# An antibody Fv against Enterococcus DsrE

The binder covers a patch of short helices and connecting loops on the Enterococcus sulfur reduction protein DsrE, where nonpolar side chains lie among polar and charged ones. Every structure and binding effect described here is computed, not measured.

Target sequence: MKVVFHVDEVEKWQEATRNIQNLLNLVQDAEIVLVANGSGVQSYQLEHAQKFISKYPNVSFHACKNALKAFLMENAVPEGVTVVSAGVLDLIQLQEAGFTYIKP

Starting Fv: VH: EVQLVQSGAEVKKPGESLKISCKGSGYTSILYLIGWVRQMPGKGLEWMGFIEFLFLDTNYAPSFQGQVTISADKSISTAYLQWSSLKASDTAMYYCARRIQDILKYGFDSWGQGTLVTVSS VL: DIQMTQSPSSLSASVGDRVTITCRASQSVSNRLAWYQQKPGKAPKLLIYAATSLQSGVPSRFSGSGSGTDFTLTISSLQPEDFATYYCQQLRYFPWTFGQGTKVEIK

The predicted pose of the binder on its target:
């Protein structure tokens, strides 16, 4: 099972991560990517998010480069987060690779 | 301008409970955390724990886990530090400190004035 | 927990001296390092954040350098108001441990 979660608002982070936890409890080998763009990249500034990323090393966490620029975070990306050139392109390519799209 | 105002000094006996407060003002963002720091008489600074206000998530340093409770009331921008049963070894100065969730700024840029807690029989 | 070791634990200096305080982390903390000044009976005051960035309102005689495990706070020309205790703090891994402090005294 391949799933991509799209977080475009910081307020959605908690719901997205709860959904990831619930999915992994039901489908332990699910391949999961979280893609943040818009204000969603600000989620990576939360200590709550750093703990979650550390606890789930098998989940991929992506940040849109343009969104990072907009929030002055280009040099402040936490460990465990992969910067992608464009969040929209990343979402398209993941879906073409068979990832089911979930927006919480 | 961000300001953190702590509740006043406390004189307590062992076994009593206590809740001290840290009220913030001048915030323009909900993306911040308030931490608590202990300084025992004549000693350095010790990190106790923090609360992130967006989701009210708490984190404790291992030596303080189960020893204190950190909480907050978002509606009045106030964080709390609480003991259910004070010990004489809890005698210390307690500071609150704020960090905005801007990870380019790795540091605590606002500090409360401190709350002196004295626990003696 | 990451151990933060400051050197020296105390020093005596004269007004106008160049003062250097070092801080060593037990493992890499990248640039997640802050320096604070604390005077007796007062809350700590942030001087340097992100290892090298000067906090607003802090005199330019204060500077920070280093990354990874080895960090330095420098006061280029010590002033009478600079006699205090200085702390480093790492902010990479919780708990965000402090160094033991460096007391700077007048000679």
């Amino acid at each position: 099972m391949k799933v991509v979660f799209h977080v475009d608002e910081v307020e959605k982070w908690q719901e997205a991560t709860r959904n990831i936890q619930n999915l992994l409890n039901l489908v332990q080998d699910a391949e999961i990517v979280l893609v943040a763009n818009g204000s969603g990249v600000q989620s990576y500034q939360l200590e709550h998010a750093q703990k979650f990323i550390s606890k789930y090393p098998n989940v991929s966490f992506h940040a849109c480069k343009n969104a990072l620029k907009a929030f002055l975070m280009e040099n402040a990306v936490p460990e465990g987060v992969t910067v992608v050139s464009a969040g929209v392109l990343d979402l398209i390519q993941l879906q073409e690779a068979g990832f089911t799209y979930i927006k919480p | 301008e961000v300001q953190l105002v702590q509740s006043g000094a406390e004189v307590k006996k062992p076994g009593e409970s206590l809740k001290i407060s840290c009220k913030g003002s001048g915030y323009t963002s909900i993306l911040y955390l308030i931490g608590w720091v202990r300084q025992m008489p004549g000693k350095g600074l010790e990190w106790m724990g923090f609360i992130e206000f967006l989701f009210l998530d708490t984190n404790y340093a291992p030596s303080f886990q189960g020893q204190v409770t950190i909480s907050a009331d978002k509606s009045i921008s106030t964080a709390y530090l609480q003991w259910s049963s004070l010990k004489a070894s809890d005698t210390a100065m307690y500071y609150c400190a704020r960090r905005i969730q801007d990870i380019l700024k790795y540091g605590f840029d606002s500090w409360g004035q401190g709350t002196l807690v004295t626990v003696s029989s | 927990d990451i151990q933060m070791t400051q050197s020296p634990s105390s020093l005596s200096a004269s007004v106008g001296d160049r003062v250097t305080i070092t801080c060593r982390a037990s493992q890499s903390v990248s640039n997640r390092l802050a320096w604070y000044q604390q005077k007796p009976g007062k809350a700590p005051k942030l001087l340097i954040y992100a290892a090298t960035s000067l906090q607003s309102g802090v005199p330019s005689r204060f500077s920070g350098s280093g990354s990874g495990t080895d960090f330095t706070l420098t006061i280029s020309s010590l002033q009478p108001e600079d006699f205090a205790t200085y702390y480093c703090q790492q902010l990479r891994y919780f708990p965000w441990t402090f160094g033991q402090g460096t007391k700077v005294e007048i000679k």

The prefixes H: and L: mark the binder's heavy and light chains, each numbered sequentially, and unprefixed residues belong to the target. Each variant is compared with the parent sequence, the best design up to that point.

## The rim, from Q14 to E79

If the binder carried H:F55R, would it bind more strongly?

Result: No, predicted binding weakens sharply. H:F55 packs on Q14, whereas the arginine variant has no reliable pose. A flexible, charged chain may be a poor substitute for a flat ring here.

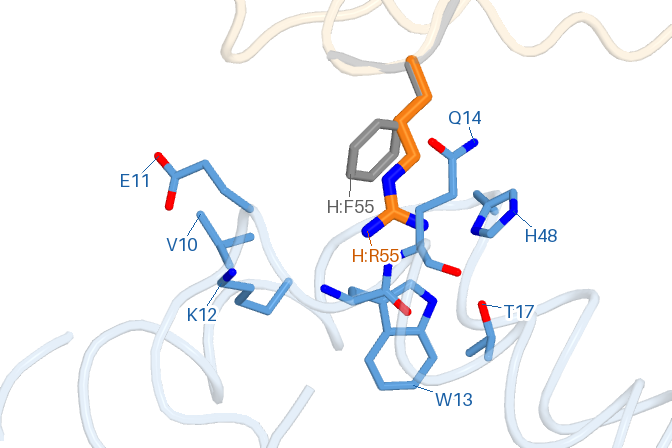
H:F55R on the parent's pose near E11, W13 and Q14, with the old side chain gray, the new one orange and target residues blue. Each close-up shows one of several predicted models, with close polar atoms joined by dashes; the description keeps to bonds found in a majority of the models.

How would binding shift with H:I103F + L:R32L?

Result: It would likely weaken greatly. In the parent, H:I103 rests on Q45, A76 and P78, and L:R32 grazes V77. The variant cannot be placed confidently, perhaps because of the bulky ring, the lost charge or both.

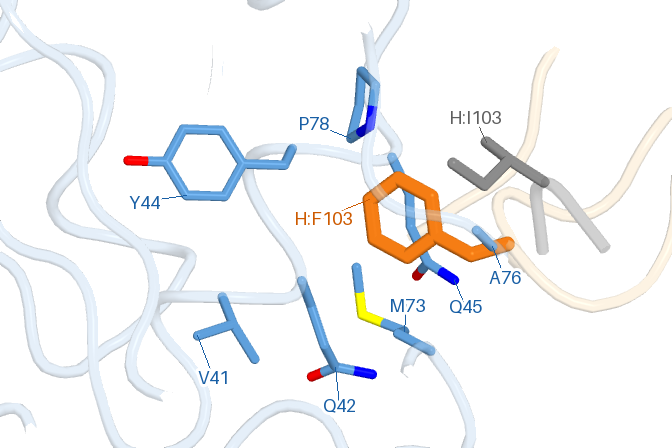
H:I103F on the parent's pose near Q45, A76 and P78.

What would you anticipate from H:D102I + L:R92D?

Result: A steep predicted decline, with no dependable pose. H:D102 only brushes Q45, but L:R92 forms a salt bridge with E79. Aspartate could turn that attraction into repulsion, though neither mutation is tested alone.

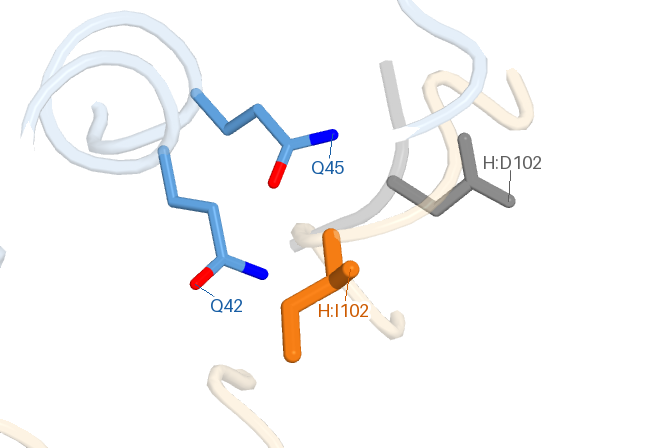
H:D102I on the parent's pose beside Q42 and Q45.

## The segment from Q45 to H48

Weaker or stronger: the binder with H:E52K + H:D57T?

Result: Much weaker, by prediction. H:E52 packs on L46 and E47 and hydrogen-bonds to the backbone of E47 and H48, while H:D57 lies against H48. Lysine cannot accept hydrogen bonds from backbone amides, which may help explain the variant's uncertain placement.

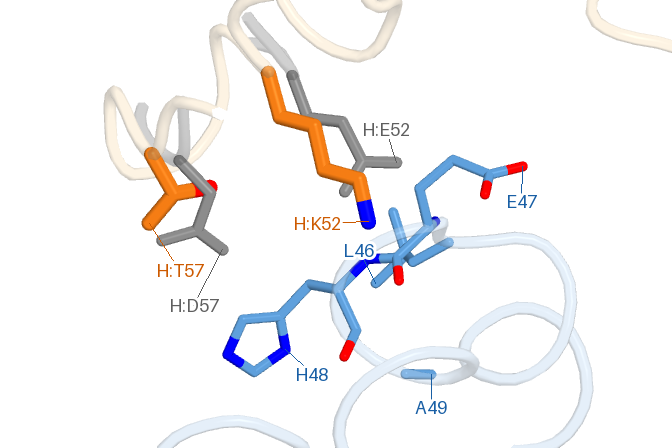
H:E52K + H:D57T on the parent's pose near L46, E47 and H48.

Would H:Q101L + H:L104K strengthen binding?

Result: No, modelled binding falls heavily. H:Q101 makes a backbone hydrogen bond with Q45 and packs on L46, and H:L104 covers A76. No convincing pose emerges, possibly because the pair removes a polar amide and puts charge against a nonpolar spot.

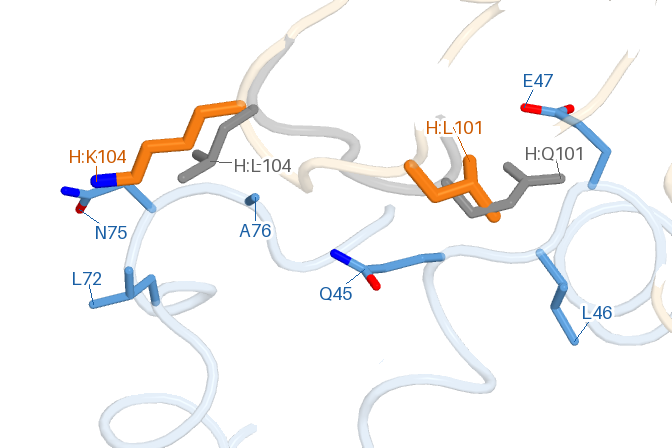
H:Q101L + H:L104K on the parent's pose near Q45, L46 and A76.

How would binding respond to H:Q101H + L:F94E?

Result: It would probably drop a long way, and the pose is unreliable. A rigid histidine may fit Q45 and L46 less well than glutamine does. L:F94 has no steady contact in this parent, so the contacts say little about its share.

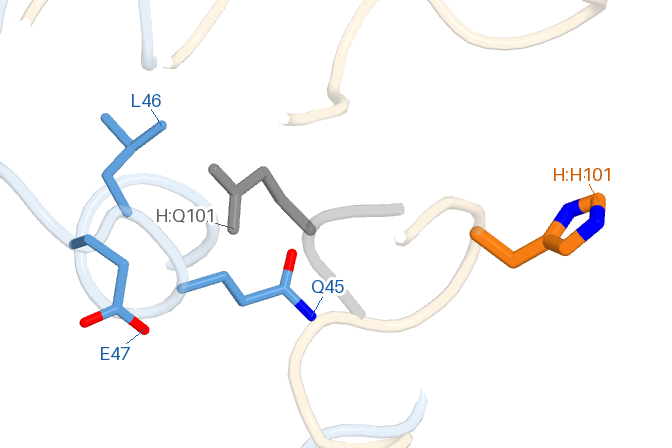
H:Q101H on the parent's pose beside Q45, L46 and E47.

What outcome would you expect from H:L33S + H:F50Q + H:R99N?

Result: A large predicted decline. All three original residues meet E47: H:L33 lightly, H:F50 by packing, and H:R99 by packing and a salt bridge. The neutral, polar replacements yield no trustworthy pose, suggesting that E47 needs cover, a countercharge or both.

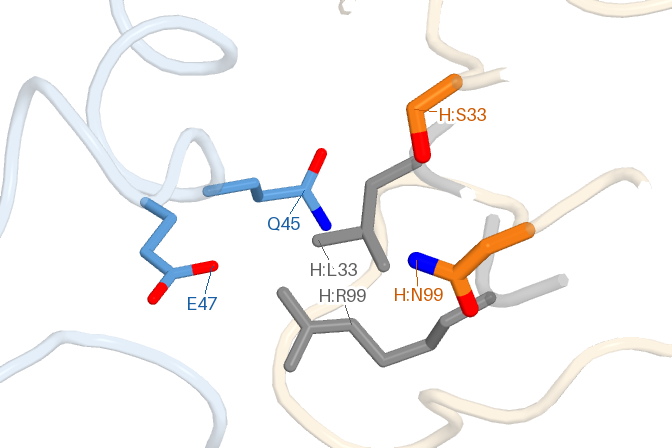
H:R99N + H:L33S near Q45 and E47.

## Flanking contacts at H48, A76 and V10

Weaker or stronger: the binder with H:D57Y + H:I103T?

Result: Stronger in the model, and this becomes the parent sequence. Tyrosine keeps the H48 contact and offers it a broad ring. Threonine gives up P78, still packs on Q45 and A76, and adds a hydrogen bond to the A76 backbone. Elsewhere, H:F55 gains L46 and L:F94 gains E47. The credit cannot be divided between the mutations.

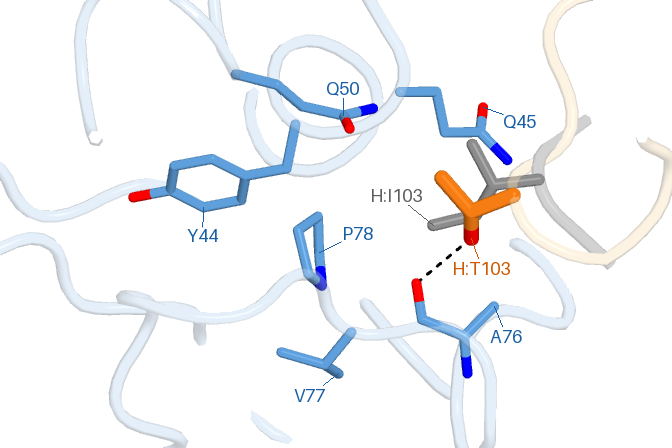
H:I103T near Q45, A76 and P78.

If the binder carried H:Q101N, would binding improve?

Result: No, it is predicted to weaken greatly. H:Q101 packs on L46, and the variant lacks a credible pose. Asparagine has the same amide on a shorter stalk, which may not reach well in this version of CDR-H3.

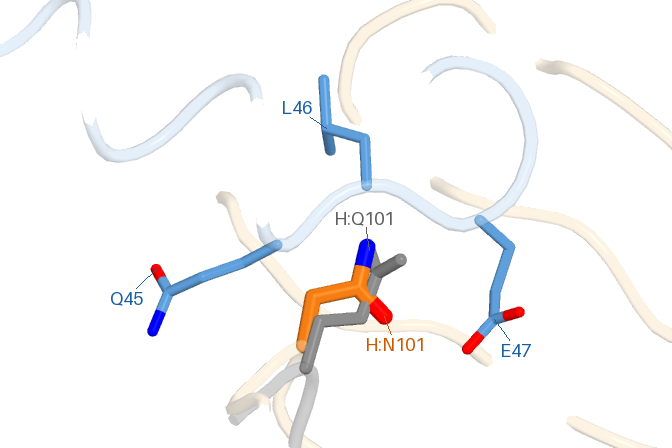
H:Q101N beside Q45, L46 and E47.

How would binding shift with H:I30P?

Result: It would probably stay about the same, so the parent stands. Isoleucine only skims E11 and proline makes no lasting contact, so there seems little to lose here.

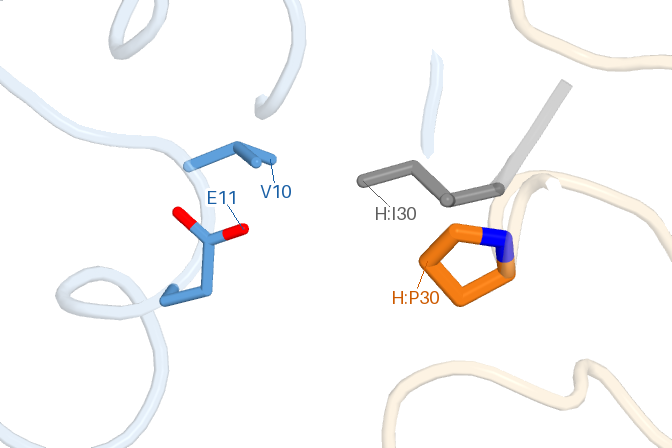
H:I30P near V10 and E11.

What would you anticipate from H:L54W + H:F55L + H:Y57N?

Result: A severe predicted decline, leaving the pose in doubt. In the parent, H:L54 packs on L46, H:F55 spans E11, W13, Q14 and L46, and H:Y57 meets H48. Losing two rings while enlarging a neighbour plausibly spoils the fit of CDR-H2.

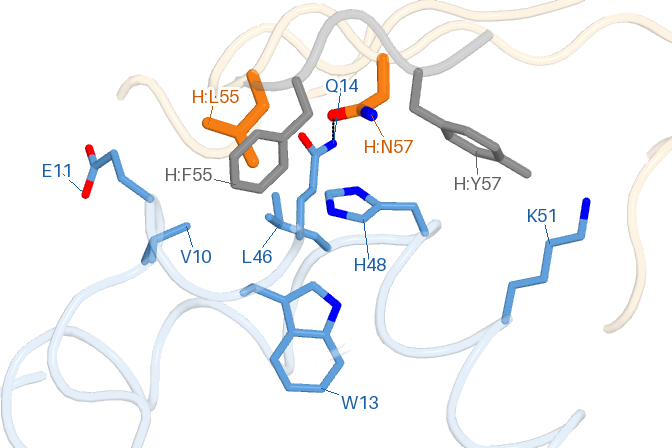
H:F55L + H:Y57N near W13, Q14, L46 and H48.

Weaker or stronger: the binder with H:L54I?

Result: Stronger, as computed, and the mutation is carried forward. Leucine packs on L46, while isoleucine reaches V10 as well. Size and nonpolar character are unchanged, so branching closer to the backbone apparently suits this hydrophobic pair.

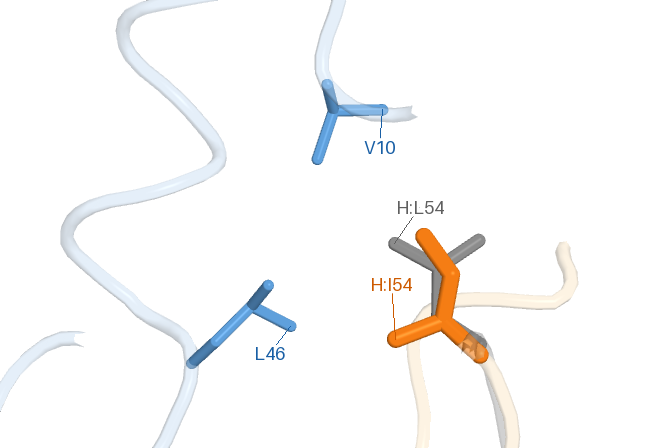
H:L54I beside V10 and L46.

## CDR-H3 and the surrounding loops

Would H:Q101N + H:T103L + H:Y106L make binding stronger?

Result: Yes, predicted binding rises greatly, giving a new parent sequence. In the outgoing parent, H:Q101 only grazes Q45, L46 and E47, and H:T103 has just a faint contact with Q45. Now H:N101 hydrogen-bonds to the Q45 backbone and packs on Q45 and L46. H:L103 bonds to Q45 through its own backbone and packs on Q45, A76 and P78, while H:L104 gains N75. Position H:106 has no steady contact before or after.

Since H:Q101N alone fares badly in an earlier parent, its effect appears to depend on the surrounding residues.

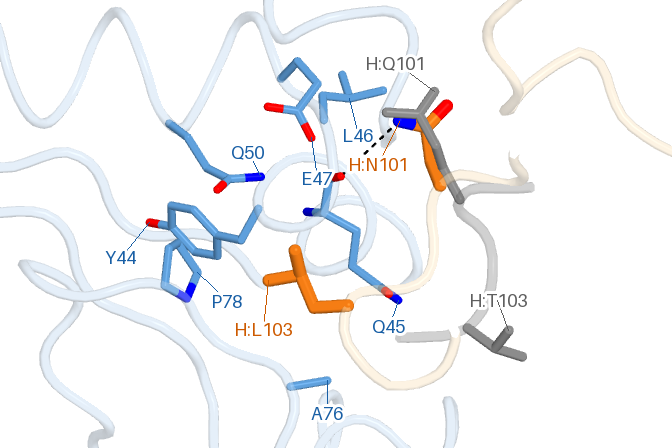
H:T103L + H:Q101N near Q45, L46, A76 and P78, with the old binder laid onto the new pose.

How would binding change with H:L31F + H:F50I?

Result: It would likely weaken sharply, with no secure pose. H:L31 fits against V10 and Q42, and H:F50 against E47. A ring might crowd the first site, and losing one might uncover the second.

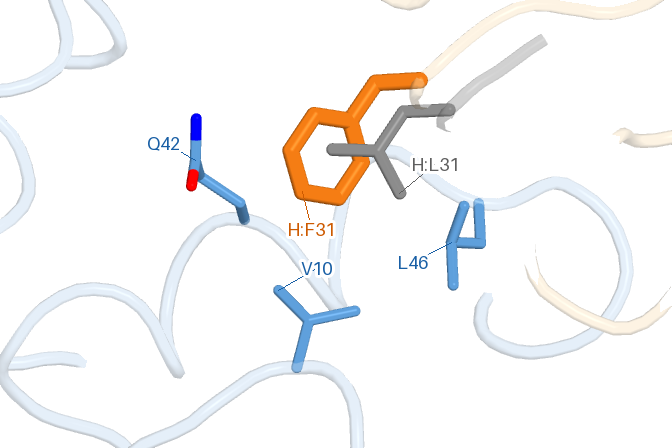
H:L31F near V10, Q42 and L46.

What would you expect from H:Y57F + H:R99Y?

Result: A large modelled decline, and an uncertain pose. H:Y57 packs on E47, H48 and K51, and phenylalanine keeps its ring. Tyrosine cannot reproduce the H:R99 salt bridge with E47, making that the likelier cause, although the missing H:Y57 hydroxyl could also matter.

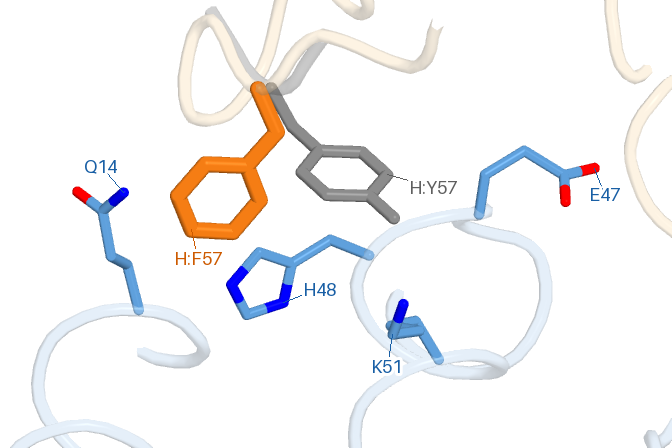
H:Y57F on the parent's pose near E47, H48 and K51.

Weaker or stronger: the binder with H:E52H + H:D102L?

Result: Far weaker in the prediction, without a well-defined pose. Histidine probably cannot match the bonds from H:E52 to the E47 and H48 backbone. H:D102 hardly meets Q45, but an effect on loop shape remains possible.

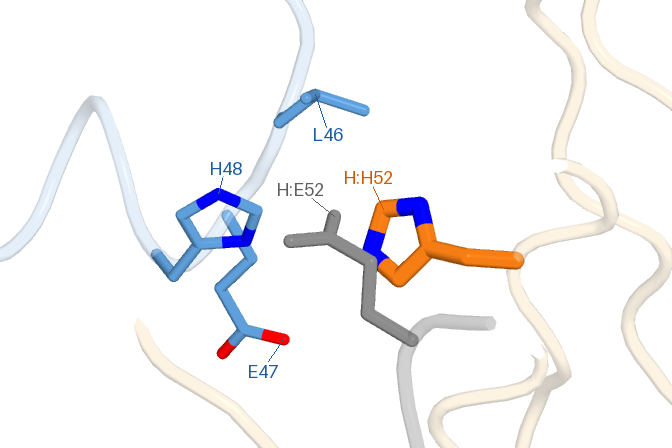
H:E52H beside L46, E47 and H48.

If the binder carried L:R32S, would binding get stronger?

Result: No, computed binding is much weaker. Arginine only brushes Q50, and serine makes no steady contact. However, H:N101 loses L46, and H:L103 loses both its hydrogen bond and its packing with Q45. L:R32 may therefore help hold CDR-H3 in position.

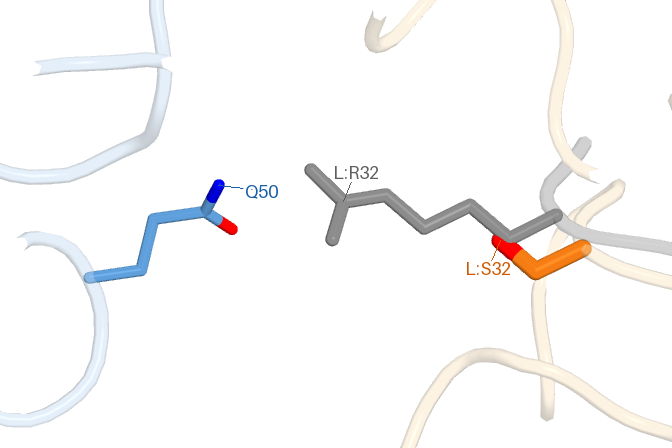
L:R32S near Q50.

## What DsrE wants from a binder

The best design carries H:L54I + H:D57Y + H:Q101N + H:I103L + H:Y106L. It is predicted to bind far better than the start, with a confidently modelled interface.

Final Fv: VH: EVQLVQSGAEVKKPGESLKISCKGSGYTSILYLIGWVRQMPGKGLEWMGFIEFIFLYTNYAPSFQGQVTISADKSISTAYLQWSSLKASDTAMYYCARRINDLLKLGFDSWGQGTLVTVSS VL: DIQMTQSPSSLSASVGDRVTITCRASQSVSNRLAWYQQKPGKAPKLLIYAATSLQSGVPSRFSGSGSGTDFTLTISSLQPEDFATYYCQQLRYFPWTFGQGTKVEIK

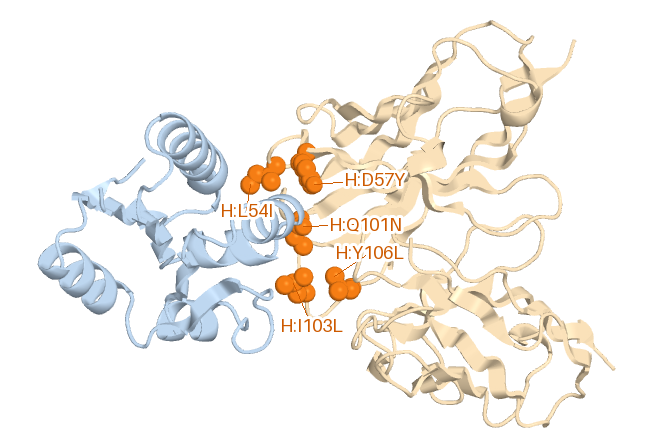
The final complex, with the target pale blue, the binder pale orange and side chains that differ from the start as orange spheres.

The predictions favor an interface centred on Q45 through H48. E47 takes a positive partner at H:R99 and aromatic cover from H:F50, H:Y57, L:F94 and L:W96. The neighbouring backbone takes hydrogen bonds from the carboxylate of H:E52.

On one flank, the models favor aliphatic H:L31 and H:I54 against V10, and the H:F55 ring across E11, W13, Q14 and L46. On the other, they favor the small amide H:N101 at Q45, together with leucines at H:103 and H:104 over A76 and its neighbours. L:R32 is worth keeping despite its slight contact.

The predictions discourage arginine at H:55, serine at L:32, and introducing H:Q101N without its accompanying changes. Replacing H:E52 or H:R99, or adding bulky rings at H:31, H:54 or H:103, also looks risky, though that evidence comes only from combined mutations.